The target, flagellar assembly factor FliW from Thermotogae: MVYKTKLGEIEISDESIFTFEKGIPGFEHLRKFALVFPQETFPIGWLLSLEDSEVGLPVVDPKLVRADYDPAVPSEDLEEIEAENQEALLFFCVLTIPPGKPEKTTINLRAPIILNQKKKKGIQTILENEDYQLRHLLSEEIERSKTVV

The starting design, a 90-residue minibinder: MSYQEKLMEKLPEPARKRLEELMVKTGLGPNIVGQLAFYIAFGVEELSRLIIKKYLPDITDKELDDIIDMLKKLAKIFLKMIDKEANGNQ

Predicted complex (target, then binder):
Amino acid sequence: MVYKTKLGEIEISDESIFTFEKGIPGFEHLRKFALVFPQETFPIGWLLSLEDSEVGLPVVDPKLVRADYDPAVPSEDLEEIEAENQEALLFFCVLTIPPGKPEKTTINLRAPIILNQKKKKGIQTILENEDYQLRHLLSEEIERSKTVV
Amino acid sequence: MSYQEKLMEKLPEPARKRLEELMVKTGLGPNIVGQLAFYIAFGVEELSRLIIKKYLPDITDKELDDIIDMLKKLAKIFLKMIDKEANGNQ
Repeated sequence: MVYKTKLGEIEISDESIFTFEKGIPGFEHLRKFALVFPQETFPIGWLLSLEDSEVGLPVVDPKLVRADYDPAVPSEDLEEIEAENQEALLFFCVLTIPPGKPEKTTINLRAPIILNQKKKKGIQTILENEDYQLRHLLSEEIERSKTVV
Repeated sequence: MSYQEKLMEKLPEPARKRLEELMVKTGLGPNIVGQLAFYIAFGVEELSRLIIKKYLPDITDKELDDIIDMLKKLAKIFLKMIDKEANGNQ
């Protein structure tokens, strides 16, 4: 089905659509999002609102940036997305891409988006681990991670 | 036509050409090539070198350097595109 999104009018399959029953912090009124991975920005994906074409969040799999990323999801957030445990969940972290300075992109490791693919539900959680912050410079995190690989 | 095939057709010519050349040169798919360019774009070329060696363990240093030089060109395009998609409707 074709949707009007921040990335334009694109065909999106139902398998890519997730319901955020409480929305996302800052967009609590938006419930339906699609996760897409345009080839020109891969591995960066986009969590696109299907309800407001001005809203789309750049995201990335945090394990590509922080290889030992090990979030402990609060049980109430697991219940919200109908997950029995976190092993089958998808994790994506939101990026901040400064205009004209994309090399200074930061990643929010503290508040991952978690997706239940089977139930098609998502939530943005907030982690208690002090090692994960709202803004980590991507270049610094990737550099640190090559010693773990 | 799959979503990925439709996306390949819509890539700007410089990005599509460089991506296709890298896919032929390495035998790797577009997502792996994109990941390699991503690490170079953010200044961590050594990680891309390690990954290439895992996929191509018999690669020579000369061949690896050639691939890295090709990836650097793609990485510059990648940075422009993420800026445009995030901020370019300003």

The site on FliW comprises a loop from Pro38 to Ile44, nearby Trp46, a proline-rich loop from Ile97 to Thr105, and a helical surface bearing Leu138 and Ile142. The binder meets it mainly with its third and fifth helices. All structures and binding outcomes here are computed, not measured. Mutated residues always belong to the binder, and the partners they touch to FliW.

## Design 1: positions 34 and 83

Glycine 34 changes to valine and aspartate 83 to arginine. Gly34 grazes FliW's Phe42 and Pro43, while Asp83 hydrogen-bonds to the Gly100 backbone and rests against Pro102. The design is a far poorer predicted binder than the start, which remains the current lead. No reliable pose emerges; crowding at 34 or loss of the aspartate's bond could be responsible.

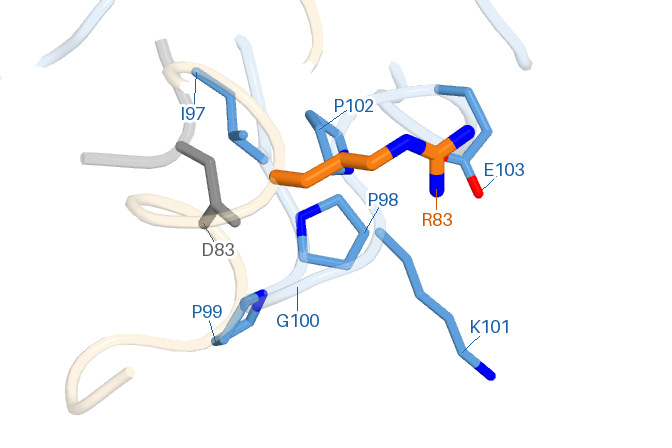
Aspartate 83 to arginine, overlaid on the earlier pose near FliW's Gly100 and Pro102, with the old side chain gray, the new orange and target residues blue. These views use one predicted model apiece and draw its polar contacts as dashes; a bond that most other predictions lack is treated as absent in the text.

## Design 2: positions 42 and 85

Phenylalanine 42, lying against FliW's Glu103, Thr105, Leu138 and Ser139, changes to isoleucine, and glutamate 85, against Leu7 and Trp46, to asparagine. Together they are expected to reduce affinity sharply. The complex cannot be modelled with confidence. Both side chains shrink, perhaps leaving surface uncovered.

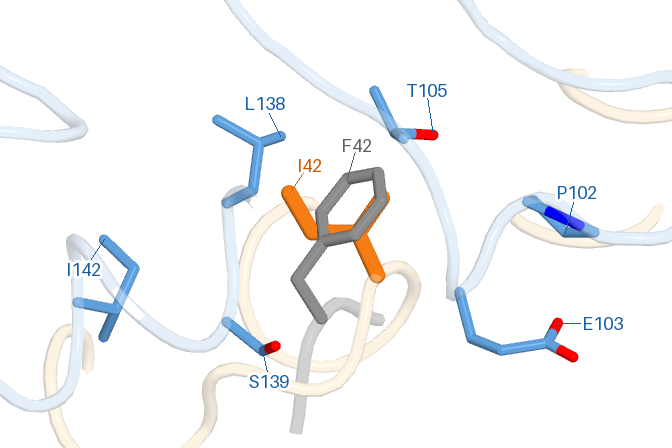
Phenylalanine 42 to isoleucine, near FliW's Thr105 and Leu138.

## Design 3: position 30

Proline 30, in the third helix, changes to glutamate. The proline touches FliW's Gln39 and hydrogen-bonds to it through the backbone. This design is predicted to bind far better and becomes the current lead. Glu30 and the binder's Ser2 now hydrogen-bond to Gln39, while the binder's Asn31 gives up its bond. Removing a rigid proline may let this region settle more favorably.

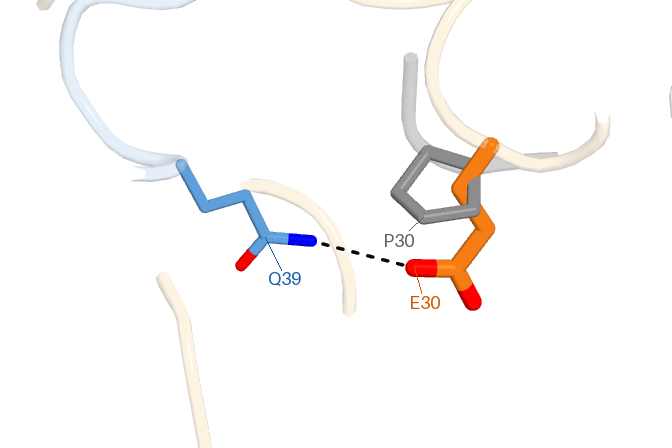
Proline 30 to glutamate, beside FliW's Gln39.

## Design 4: positions 38 and 83

Phenylalanine 38 changes to methionine and aspartate 83 to lysine. The ring sits among FliW's Pro43, Ile44, Val65, Leu138 and Ile142; the aspartate bonds to Gly100. The pair scores far below the current lead and yields no dependable pose. Losing either the ring or the carboxylate could explain this.

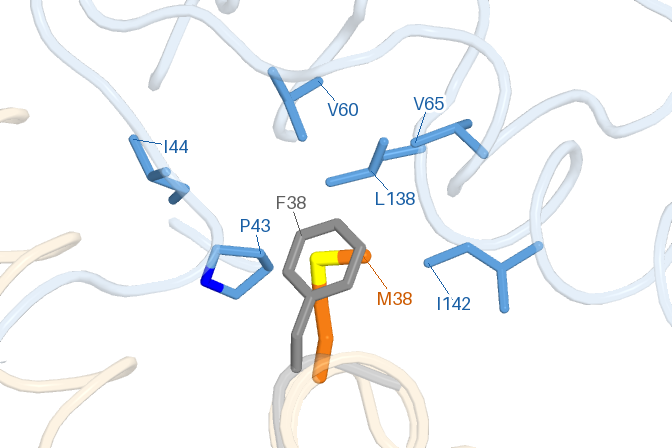
Phenylalanine 38 to methionine, among FliW's Ile44, Val65 and Leu138.

## Design 5: position 35

Glutamine 35, touching FliW's Leu64 from the third helix, changes to isoleucine. Predicted binding is about the same, and the mutation is not kept. Ile35 leans on the target's Phe42 and Pro43 instead, apparently an even trade.

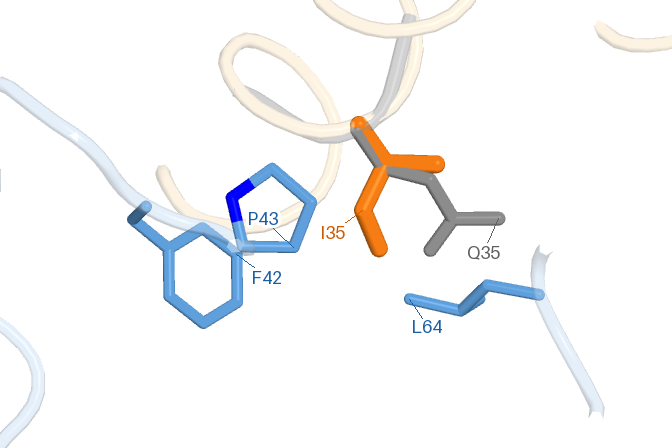
Glutamine 35 to isoleucine, with FliW's Phe42, Pro43 and Leu64.

## Design 6: positions 83 and 86

In the fifth helix, aspartate 83 changes to threonine and alanine 86 to valine. Asp83 holds FliW's Gly100 backbone, and Ala86 nestles against Trp46 and Ile97. The result is a poorer predicted binder. Thr83 makes no lasting contact, and Val86 keeps only Ile97. The lost bond, the added bulk or both may be responsible.

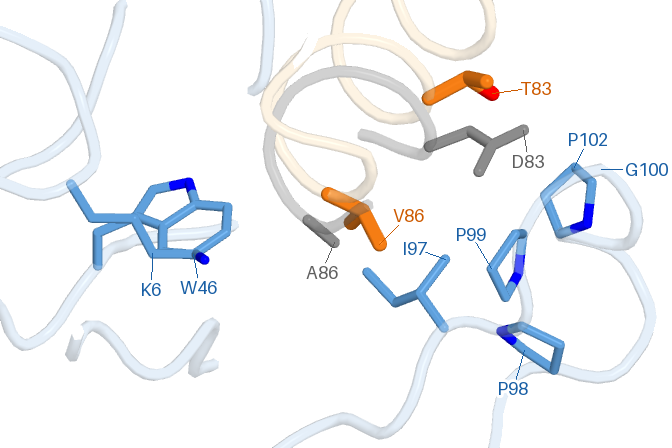
Aspartate 83 to threonine and alanine 86 to valine, near FliW's Trp46, Ile97 and Gly100.

## Design 7: position 86

Alanine 86, against FliW's Trp46 and Ile97, changes alone to lysine. This is expected to reduce affinity. Lys86 retains both partners and reaches Pro58, so the likely cost lies in fitting a long, charged side chain against a nonpolar surface.

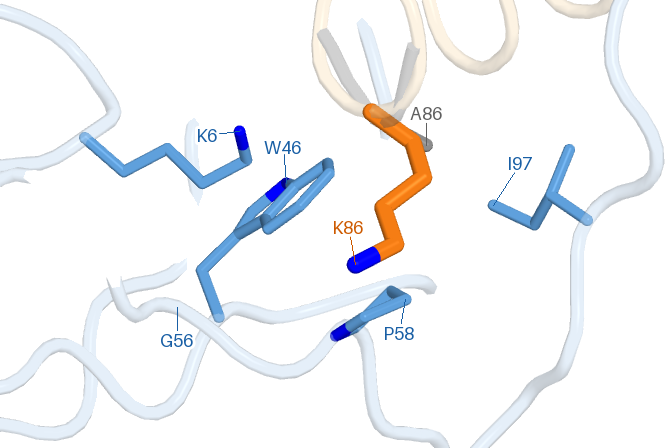
Alanine 86 to lysine, with FliW's Trp46, Pro58 and Ile97.

## Design 8: positions 79 and 82

Leucine 79 changes to isoleucine and isoleucine 82 to methionine. Both original residues touch FliW's Pro102, and Ile82 also meets Thr41, Ile44 and Ile97. The design is predicted to bind far worse. Ile79 keeps Pro102, but Met82 loses it along with Thr41. Since both mutations preserve hydrophobicity, shape probably matters, though their effects cannot be separated.

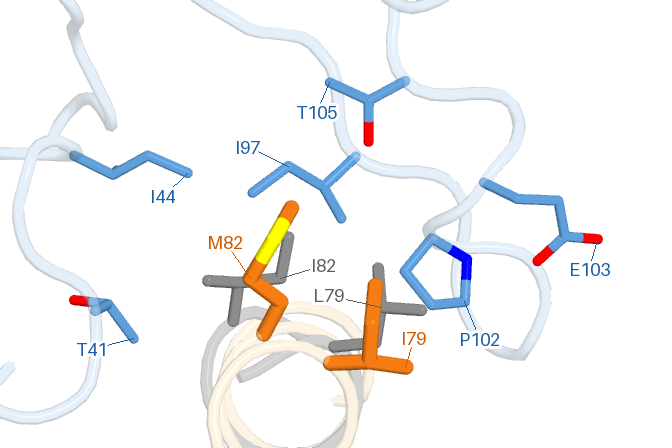
Leucine 79 to isoleucine and isoleucine 82 to methionine, near FliW's Ile44, Ile97 and Pro102.

## Design 9: positions 79 and 85

Leucine 79, on FliW's Pro102, changes to tyrosine, and glutamate 85, on Leu7 and Trp46, to histidine. A far poorer predicted binder results. Both new residues keep those partners, so local contacts do not explain the drop; elsewhere, hydrogen bonds to the target's Gln39 disappear.

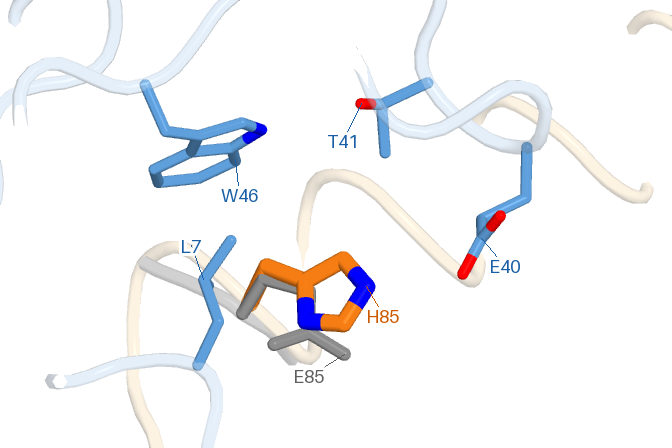
Glutamate 85 to histidine, beside FliW's Leu7 and Trp46.

## Design 10: position 78

Phenylalanine 78, covering FliW's Thr41 and Ile44, changes to lysine. The design scores about level with the current lead, which stays. Lys78 hydrogen-bonds to the target's backbone at Gln39 and Phe42, plausibly offsetting the lost aromatic packing.

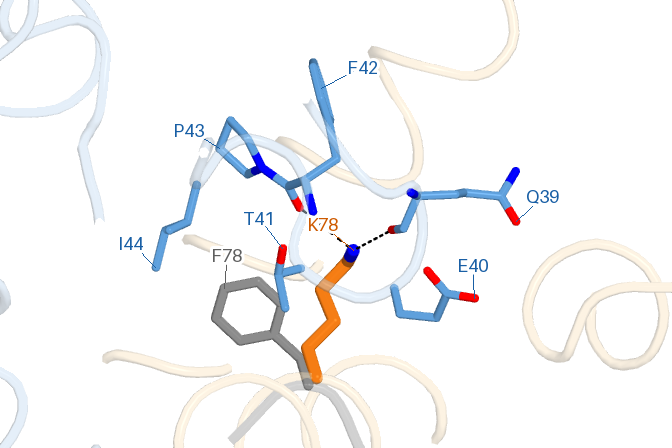
Phenylalanine 78 to lysine, along FliW's Gln39 to Ile44.

## Design 11: position 38

Phenylalanine 38, in the hydrophobic patch around FliW's Ile44, Val65 and Leu138, changes alone to valine. Affinity is expected to fall steeply. Val38 reaches only Pro43, suggesting that a large side chain is needed to span the patch.

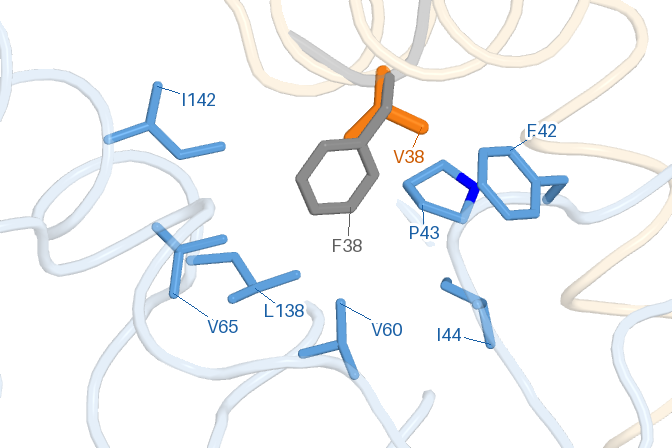
Phenylalanine 38 to valine, among FliW's Pro43, Val65 and Ile142.

## Design 12: position 85

Glutamate 85, against FliW's Leu7 and Trp46, changes to methionine. Predicted affinity hardly moves, and the current lead stands. Met85 adds contacts with Pro38 and Thr41, but broader nonpolar coverage seems insufficient by itself.

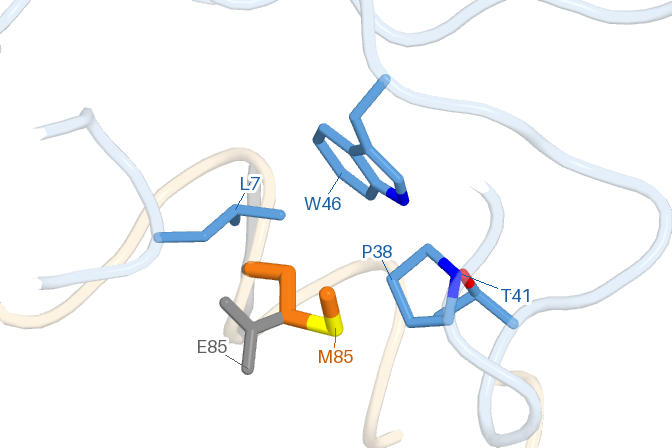
Glutamate 85 to methionine, with FliW's Leu7, Pro38, Thr41 and Trp46.

## Design 13: position 2

Serine 2, which hydrogen-bonds to FliW's Gln39, changes to histidine. The design is predicted to bind about equally well and is not carried forward. His2 finds no stable partner, implying that the serine's bond contributes little.

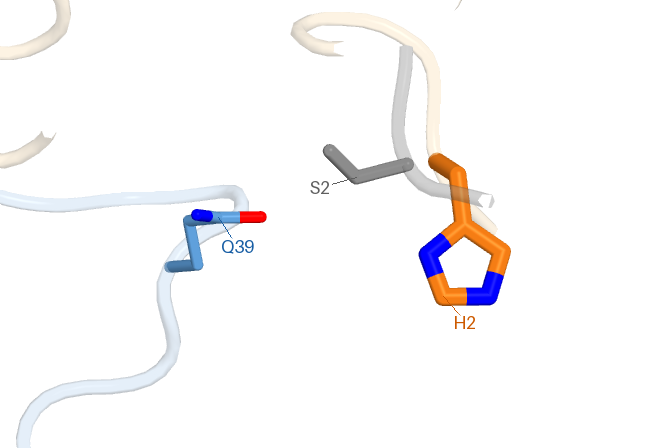
Serine 2 to histidine, near FliW's Gln39.

## Design 14: positions 78 and 85

Phenylalanine 78, on FliW's Thr41 and Ile44, changes to lysine, and glutamate 85, on Leu7 and Trp46, to phenylalanine. The pair is expected to enhance affinity, and this design becomes the current lead. Lys78 again bonds to the target's backbone, while Phe85 keeps the old partners and adds Pro38, Glu40 and Thr41. It also removes a negative charge near the target's Glu40. Because Lys78 alone makes little difference, the gain probably needs the new residue at 85, possibly in cooperation with the lysine.

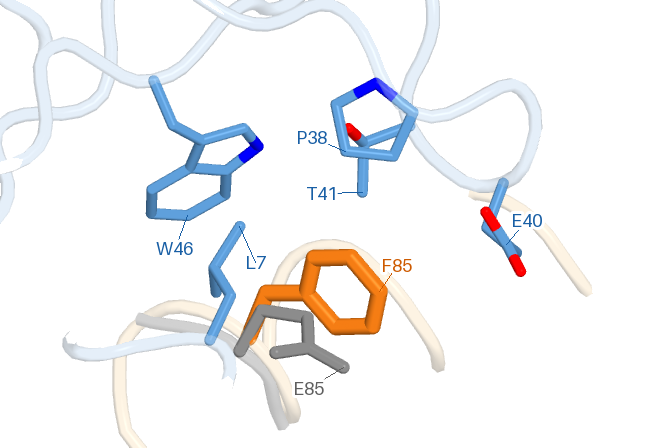
Glutamate 85 to phenylalanine, with FliW's Leu7, Pro38, Glu40 and Trp46.

## Design 15: position 31

Asparagine 31, resting on FliW's Phe42, changes to isoleucine. This design scores below the current lead. Ile31 touches the same ring, and the binder's Glu30 loses its bond to the target's Gln39. The contacts offer no firm explanation, though a branched, nonpolar residue may fit less well.

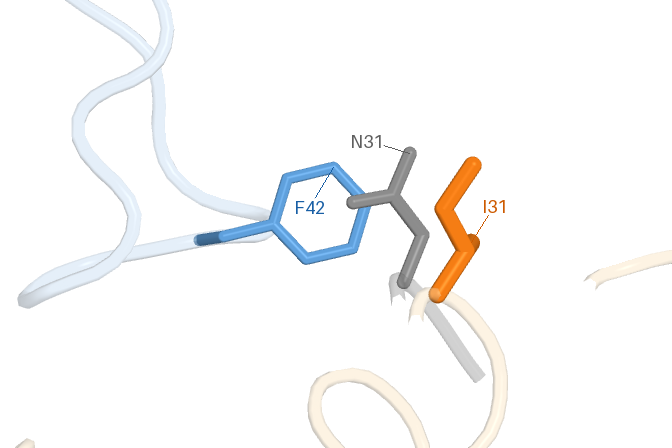
Asparagine 31 to isoleucine, against FliW's Phe42.

## Design 16: positions 35 and 85

Glutamine 35, now only brushing FliW's Phe42, Pro43 and Leu64, changes to isoleucine, and phenylalanine 85, on the patch around Leu7 and Trp46, to methionine. Expected affinity is essentially unchanged, and neither is kept. Ile35 sits more closely against its neighbors, and Met85 retains all the ring's partners except Glu40. With Lys78 present, either nonpolar residue at 85 seems to serve.

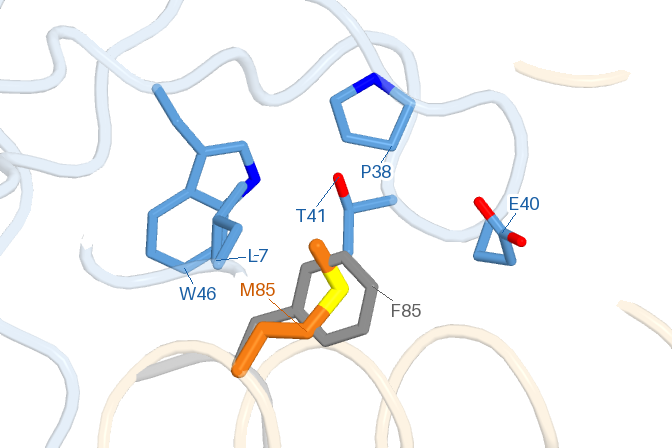
Phenylalanine 85 to methionine, near FliW's Leu7, Glu40 and Trp46.

## Design 17: position 30

Glutamate 30, hydrogen-bonded to FliW's Gln39, changes to glutamine. It scores on a par with the current lead, which is retained. Gln30 scarcely reaches Gln39, so the earlier gain here probably owes more to removing proline than to glutamate's charge or bond.

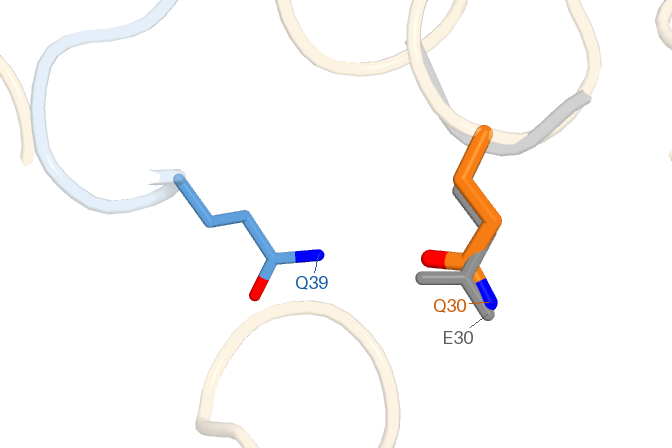
Glutamate 30 to glutamine, beside FliW's Gln39.

## What FliW wants from a binder

The best of the series is design 14, a far better predicted binder than the start, carrying Glu30, Lys78 and Phe85: MSYQEKLMEKLPEPARKRLEELMVKTGLGENIVGQLAFYIAFGVEELSRLIIKKYLPDITDKELDDIIDMLKKLAKIKLKMIDKFANGNQ

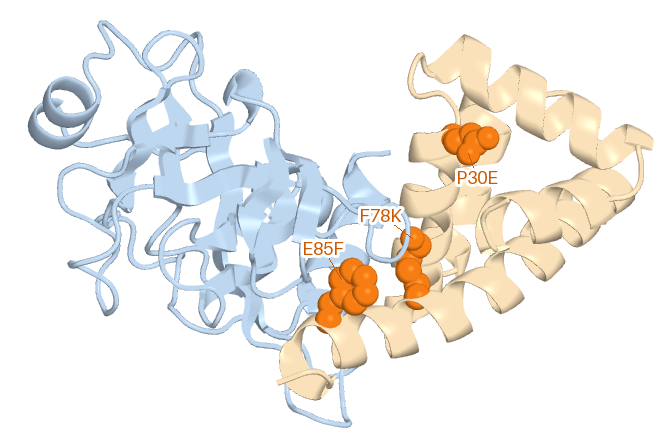
The final complex, with FliW pale blue, the binder pale orange and side chains that differ from the start as orange spheres.

On the binder's third helix, the predictions favor a large aromatic residue at 38, glutamate or glutamine over proline at 30, and asparagine over isoleucine at 31. On the fifth, they favor a small residue at 86 and a backbone-bonding lysine at 78 paired with a sizeable nonpolar residue at 85. They also support keeping the binder's Gly34, the hydrophobic Phe42, Leu79 and Ile82, and the hydrogen-bonding Asp83, although these are tested only in paired mutations. Positions 2 and 35 tolerate the substitutions tried. The clearest things to avoid are proline at 30, a small side chain at 38 and a long, charged one at 86.